How can a small helical protein grip a surface that mixes greasy side chains, charged groups and bare backbone? Nonpolar groups favor burial, but polar ones give up their water only at a cost. That is the problem at this site on the enamine/imine deaminase from Marinomonas, the target of a 72-residue minibinder.

Target sequence: MLHSIETKLAPSESEICSQAIKSGSWVFLSGQIPLLVESNTLLDGSIEEQTAQVFRNLENIAKASGGSLSDVVKLTIYLKNMANLAEFNREMVKHFQDPLPARAVISVAALPMNAELEVEAIMMIADPAWALAVT

Starting binder: SPEAKARLMARMIALYNRYVEIRARGGEGGEEFREVIRELRDALRRFREMRRADPGDANVARAVFFLEDLLQ

Here is the predicted structure of the unmutated complex.
Amino acid sequence: MLHSIETKLAPSESEICSQAIKSGSWVFLSGQIPLLVESNTLLDGSIEEQTAQVFRNLENIAKASGGSLSDVVKLTIYLKNMANLAEFNREMVKHFQDPLPARAVISVAALPMNAELEVEAIMMIADPAWALAVT
Amino acid sequence: SPEAKARLMARMIALYNRYVEIRARGGEGGEEFREVIRELRDALRRFREMRRADPGDANVARAVFFLEDLLQ
């Protein structure tokens, strides 16, 4: 069974996708660009500041899914410019503890709203639905 | 007892659903969330007692693991 995740604390992209989908223990988080929830505009700042905003958005979705960023097992990072990787990494490591998530980094031609970066995530969260069989 | 275990499992599920709902609306700083956390810790304590009494109960062990991970 697919469970759509929704929170007002993260940007609402559109009527065409969920912020995340939970299926059993797996949660697939929609890609996040550094959008500000209040204005629905991209954060104007350094790559580190933009990265922090992306992880703030992902964290709020993770919480709504029943977990946190500590439950992320895989990240995929899309950068318009690979030269920004070092700055991205300096901020990214602040949001995770060992073991760090698996990850891929890909240079892309364009991102929505002409963003400089986008991050999508996969999480694994224990799902207590099995306990229903005991009740 | 099987009945006590079933009741505690049902309580854990209800508390978890409230936990998720509160976090989805940003309510972690409120009294309702503190109450849910307190009740989840009580459920964990009770499951640990059950595990001591029956170390081979896989469902009790699974509940302990789930709650320890959730509350850390």
């Amino acid at each position: 069974m697919l469970h759509s995740i929704e929170t007002k604390l993260a940007p609402s992209e559109s009527e065409i996708c969920s912020q995340a989908i939970k299926s059993g223990s797996w949660v697939f988080l929609s890609g996040q660009i550094p959008l500000l929830v209040e204005s629905n505009t991209l954060l104007d700042g350094s790559i580190e500041e933009q990265t922090a905003q992306v992880f703030r958005n992902l964290e709020n979705i993770a919480k709504a899914s029943g977990g946190s960023l500590s439950d992320v097992v895989k990240l995929t990072i899309y950068l318009k410019n690979m030269a920004n990787l070092a700055e991205f990494n300096r901020e990214m490591v602040k949001h995770f503890q060992d073991p760090l998530p698996a990850r891929a980094v890909i240079s892309v031609a364009a991102l929505p709203m002409n963003a400089e970066l986008e991050v999508e995530a996969i999480m694994m969260i224990a799902d207590p639905a099995w306990a229903l069989a005991v009740t | 007892s099987p009945e006590a275990k079933a009741r505690l499992m049902a309580r854990m599920i209800a508390l978890y659903n409230r936990y998720v709902e509160i976090r989805a609306r940003g309510g972690e700083g409120g009294e309702e969330f503190r109450e849910v956390i307190r009740e989840l810790r009580d459920a964990l304590r009770r499951f640990r007692e059950m595990r001591r009494a029956d170390p081979g109960d896989a469902n009790v062990a699974r509940a302990v693991f789930f709650l320890e991970d959730l509350l850390q």

All structures here are modelled, so every effect on binding is a prediction rather than a measurement. Substitutions are always in the binder, and each mutant is compared with the template, the best design so far. The first template is the starting binder, which has no reliable placement on the target.

What does tyrosine in place of Leu70 do?

Result: The mutant comes out behind in the prediction and is dropped. Helix 3 gains a larger, more polar side chain, but neither design is placed with confidence, so contacts cannot explain the loss.

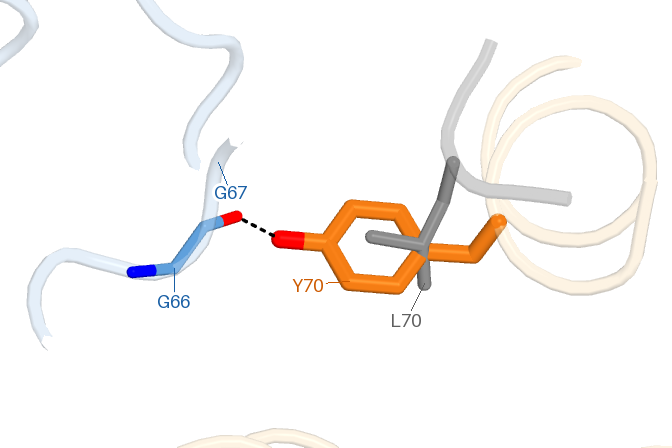
Tyrosine in place of Leu70 near target Gly66 and Gly67, with the old side chain gray, the new one orange and target residues blue. Each close-up shows one of several predicted models, with close polar atoms joined by dashes; a bond that most other predictions lack is treated as absent in the text.

How does phenylalanine in place of Arg62 fare?

Result: Predicted affinity is lower, and arginine stays. A flexible, charged side chain on helix 3 becomes an aromatic ring, with no dependable pose before or after to show why that matters.

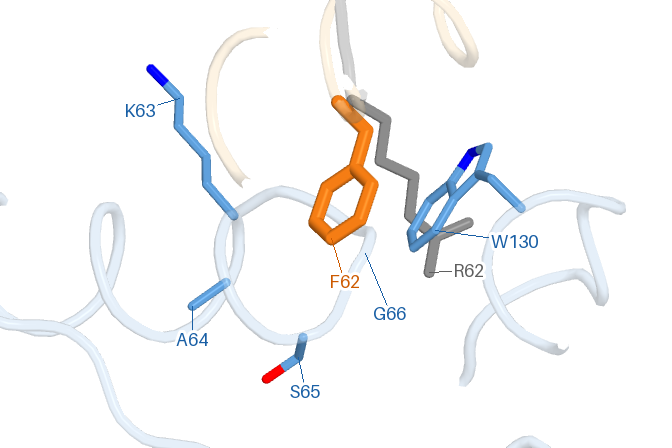
Phenylalanine in place of Arg62 near target Lys63, Gly66 and Trp130, with the old binder laid onto the new pose.

What about proline in place of Arg23?

Result: This mutant scores below the template and is set aside. Neither has a settled pose. Proline lacks the backbone NH used in helical hydrogen bonds, so it may disturb helix 1.

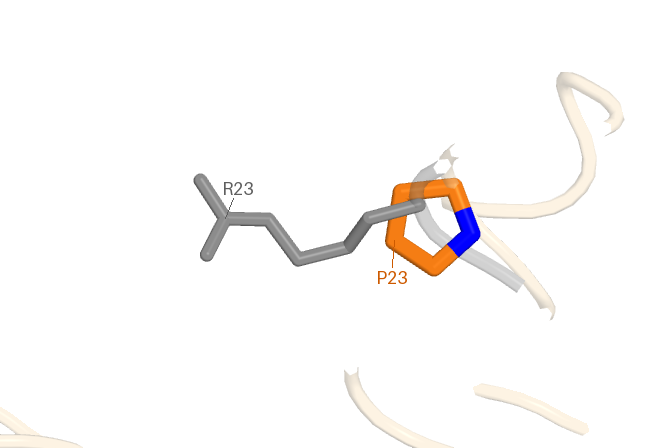
Proline in place of Arg23, with the old binder laid onto the new pose and no target residue near enough to draw.

What follows from threonine in place of Ala10?

Result: Predicted affinity is about the same, so the template stands. The threonine, on helix 1, only grazes target Thr135, perhaps too lightly to matter.

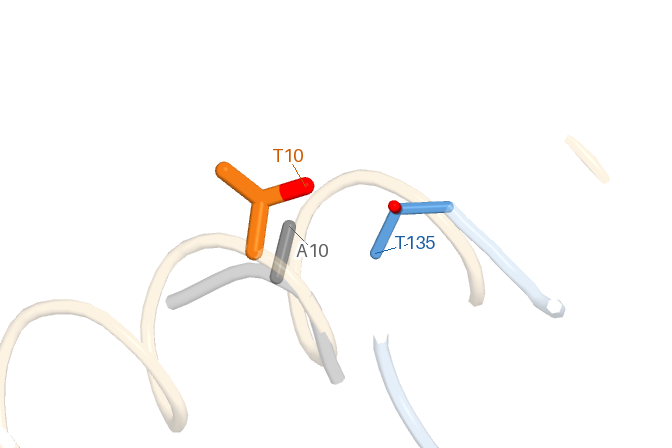
Threonine in place of Ala10, beside target Thr135.

What happens with leucine in place of Met9 and arginine in place of Ala10?

Result: The modelled interface improves, and this mutant becomes the template. Helix 1, previously without a firm position, now sets Leu9 against target Trp130, Ala131 and Thr135, and Arg10 against that same threonine. Leucine plausibly suits this largely nonpolar patch, but the substitutions arrive together and neither can be credited alone.

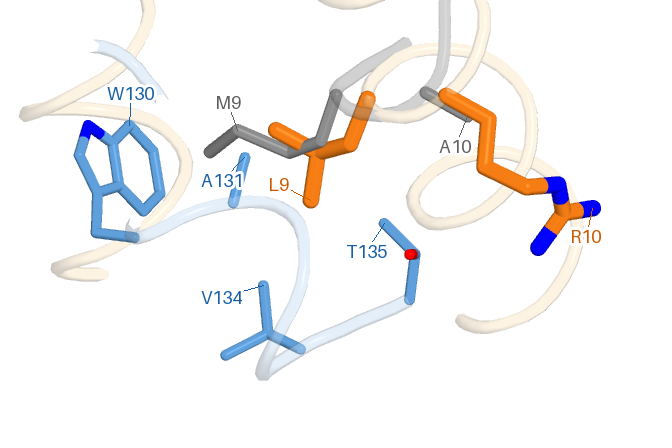
Leucine in place of Met9 and arginine in place of Ala10, with target Trp130, Ala131, Val134 and Thr135.

How does leucine in place of Ala24 compare?

Result: It falls far behind in the prediction and is discarded. Ala24, on helix 1, rests against target Ala64 while its backbone hydrogen-bonds to target Thr7. With leucine the binder has no reliable pose, suggesting that this close approach leaves little room for bulk.

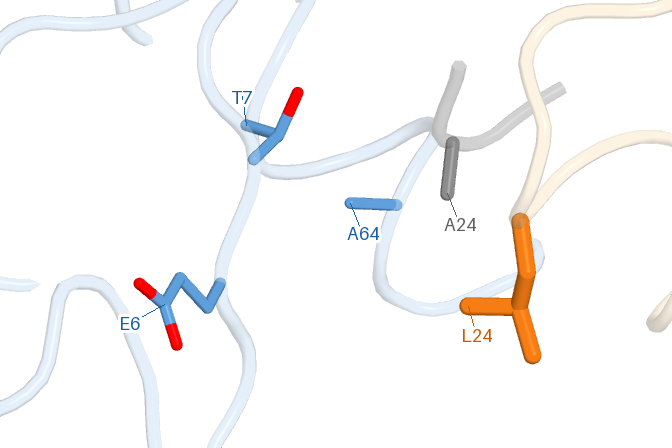
Leucine in place of Ala24, with target Glu6, Thr7 and Ala64.

What is the effect of valine in place of Ile13?

Result: Predicted affinity is higher, and valine joins the template. Ile13, on helix 1, touches target Ala131 and Leu132, whereas valine touches target Pro128 and Leu132. Binder Tyr16 also gains a hydrogen bond to the backbone of target Gly66. Trimming one carbon may let the helix settle better while keeping the contact nonpolar.

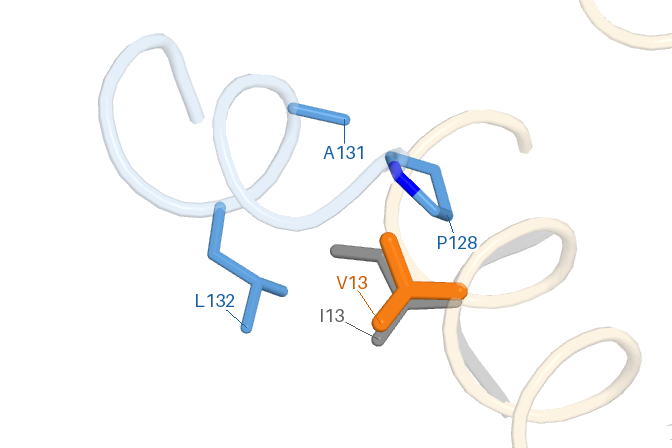
Valine in place of Ile13, with target Pro128, Ala131 and Leu132.

What does aspartate in place of Arg23 bring?

Result: It is predicted to destabilize the complex greatly, so arginine remains. Arg23 lies against target Lys63, despite their like charges, and hydrogen-bonds to the backbone of target Gly67. Aspartate offers the opposite charge, yet the pose becomes uncertain. Arginine's reach and hydrogen-bond donors probably outweigh the repulsion.

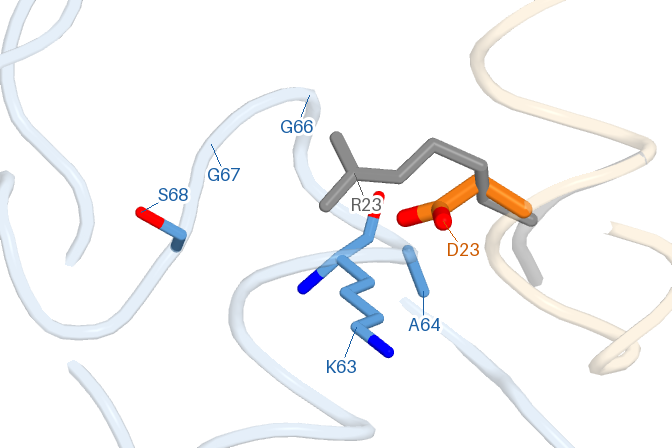
Aspartate in place of Arg23, laid onto the earlier design's pose near target Lys63, Gly67 and Ser68.

What comes of aspartate in place of Ala6 with arginine in place of Val20?

Result: The mutant scores far below the template and is rejected. On helix 1, Ala6 meets target Thr135 and Val20 meets target Gly66; the mutant cannot be placed reliably. Both small nonpolar residues become charged, and either could be responsible.

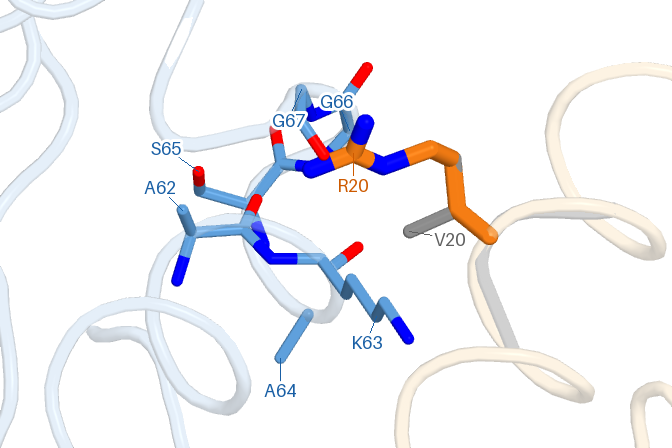
Arginine in place of Val20, laid onto the earlier design's pose near target Lys63, Ser65 and Gly66.

And aspartate in place of Asn59?

Result: The two come out about level in the prediction, and asparagine is retained. Either residue, on helix 3, lies against target Trp130 and Val134, so their shared shape may count for more than charge.

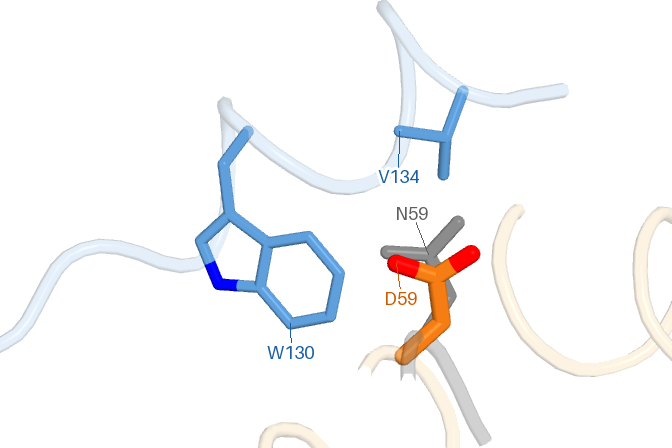
Aspartate in place of Asn59, with target Trp130 and Val134.

How do alanine in place of Arg10 and arginine in place of Val20 fare together?

Result: Predicted affinity is much lower, and neither is kept. The template's contacts from Arg10 to target Thr135 and from Val20 to target Gly66 give way to an uncertain pose. Suspicion falls on Arg20, shared with the previous double mutant, though neither pair isolates it.

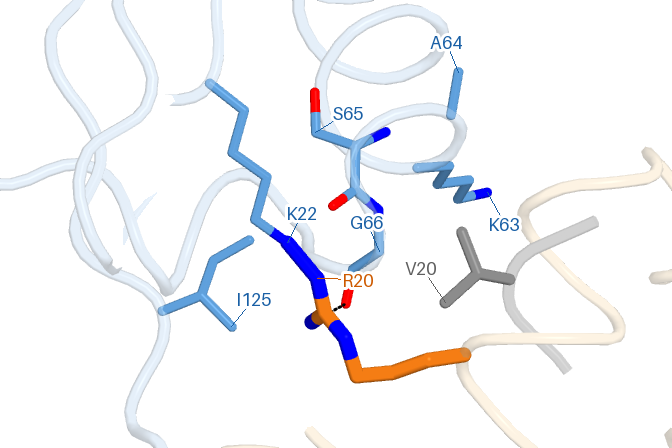
Arginine in place of Val20, with target Lys22, Lys63, Gly66 and Ile125.

What does glutamate in place of Phe65 do?

Result: The mutant comes out far ahead in the prediction and becomes the template. Neither side chain at this helix 3 position keeps a consistent contact with the target, so contacts do not explain the gain. Glutamate may suit a water-facing position better than an aromatic ring, but that is conjecture.

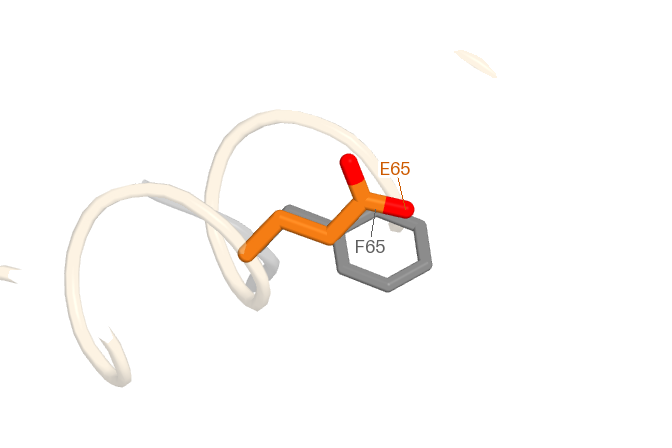
Glutamate in place of Phe65, with no target residue near enough to draw.

What about aspartate in place of Phe66?

Result: The modelled interface deteriorates sharply, and phenylalanine stays. Its ring, on helix 3, covers target Ala126 and Pro128, while the mutant has no trustworthy pose. A short, charged side chain is probably a poor partner for those nonpolar residues.

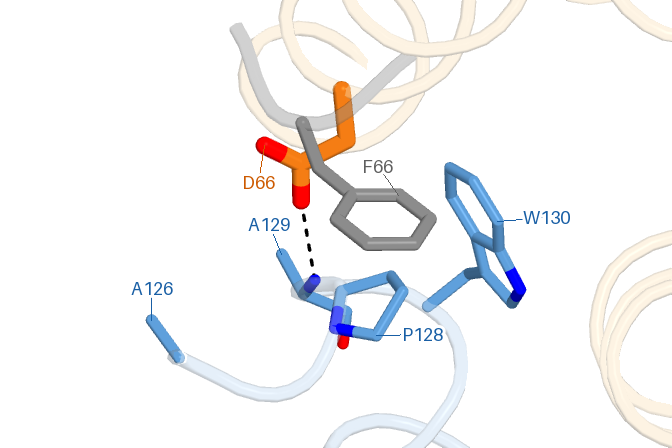
Aspartate in place of Phe66, with target Ala126, Pro128, Ala129 and Trp130.

How does phenylalanine in place of Arg62 behave in the current template?

Result: It scores far below the template and is not adopted. Arg62 lies against target Trp130, and with phenylalanine the binder loses its defined placement. Arginine's flexible chain and flat, positive tip often pair well with tryptophan, which may be why it is preferred in both backgrounds.

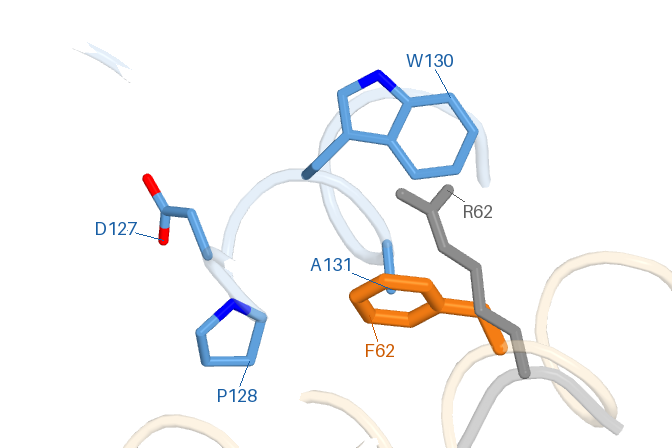
Phenylalanine in place of Arg62, with target Asp127, Pro128, Trp130 and Ala131.

What happens with phenylalanine in place of Arg10?

Result: Predicted affinity is lower, so Arg10 is kept. Arginine contacts target Thr135, whereas the ring contacts target Leu132, and binder Tyr16 loses its hydrogen bond to target Gly66. The new nonpolar contact may shift helix 1 at that bond's expense.

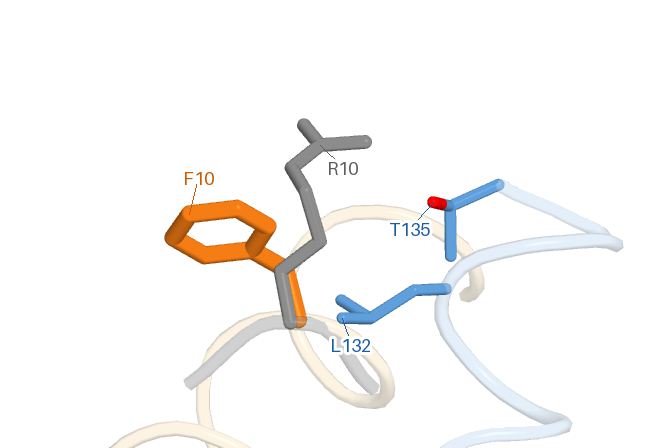
Phenylalanine in place of Arg10, with target Leu132 and Thr135.

What follows from glutamate in place of Ala6 and leucine in place of Tyr16?

Result: The pair is predicted to destabilize the complex severely and is dropped. In the template, Ala6 touches target Thr135, while Tyr16 leans on target Pro128 and hydrogen-bonds to the target's Gly66 backbone. The mutant has no clear pose. Leucine's side chain cannot make that bond, and glutamate adds size and charge, but their effects cannot be separated.

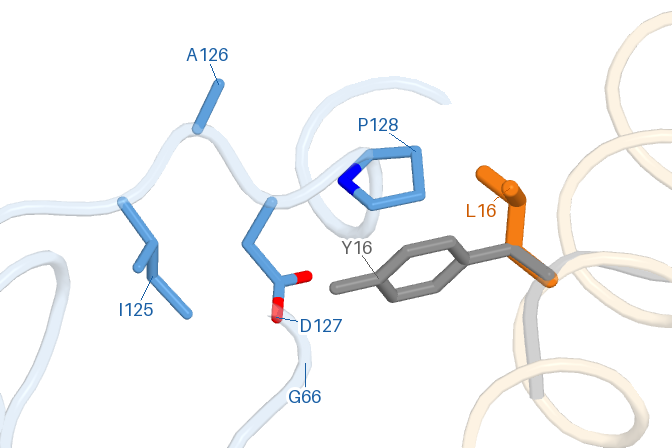
Leucine in place of Tyr16, laid onto the earlier design's pose near target Gly66, Ile125 and Pro128.

What does arginine in place of Val20 do by itself?

Result: It comes out far behind in the prediction, and valine remains. Like valine, arginine touches target Gly66, but it brings positive charge near target Lys22. The hydrogen bonds from binder Tyr16 to target Gly66 and binder Ala24 to target Thr7 disappear, as does the close approach between the charges of binder Arg23 and target Lys63. Bulk and repulsion probably displace helix 1. This could account for both double mutants containing Arg20, without showing that their other substitutions are harmless.

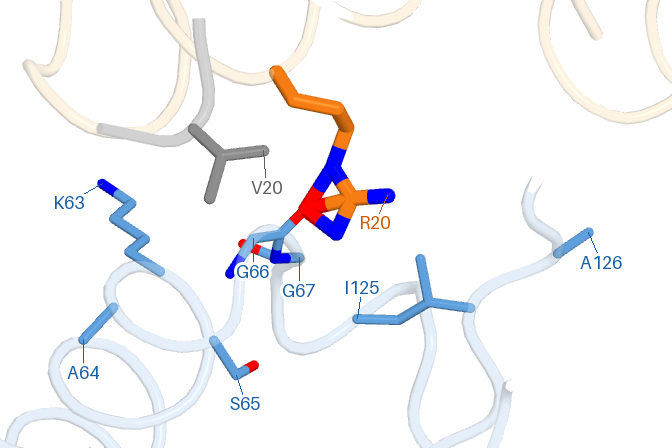
Arginine in place of Val20, with target Lys63, Gly66, Gly67 and Ile125.

The best design overall carries leucine in place of Met9, arginine in place of Ala10, valine in place of Ile13 and glutamate in place of Phe65. It comes out far ahead of the starting binder in the prediction, with a confidently modelled interface.

Final binder: SPEAKARLLRRMVALYNRYVEIRARGGEGGEEFREVIRELRDALRRFREMRRADPGDANVARAVEFLEDLLQ

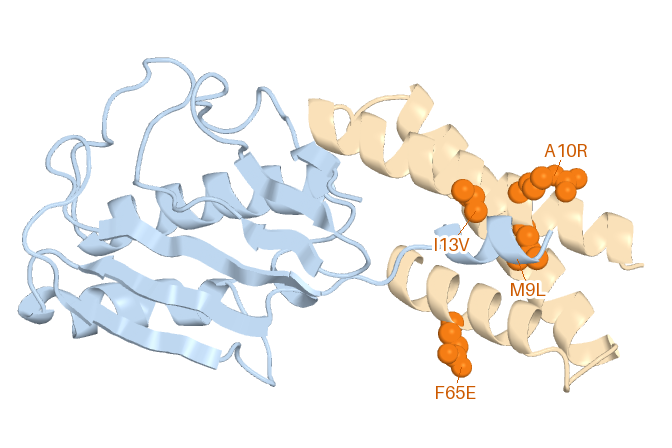
The whole final complex, with the target pale blue, the binder pale orange and side chains that differ from the start as orange spheres.

What does this target want from a binder?

The predictions favor close packing over the target's stretch from Ala126 to Thr135. Helix 1 supplies Ala6, Leu9, Arg10 and Val13, with valine preferred to isoleucine at 13 and arginine to phenylalanine at 10. Helix 3 supplies aromatic Phe66 for target Ala126 and Pro128, long, positive Arg62 for target Trp130, and either asparagine or aspartate at 59.

Around the target's Gly66 loop, they favor hydrogen bonds to backbone, made by binder Tyr16 and Arg23, alongside the binder's compact Val20 and Ala24. Binder Glu28, in a loop, adds a salt bridge to target Lys63, though no mutant tests it. Away from the contacts, glutamate is strongly preferred to phenylalanine at binder position 65.

The same predictions argue against bulk at binder position 24, arginine at 20, proline or aspartate at 23, phenylalanine at 62 and aspartate at 66. Tyrosine at 70 is disfavored in the starting binder, while acidic residues at 6 and leucine at 16 are suspect only as parts of double mutants.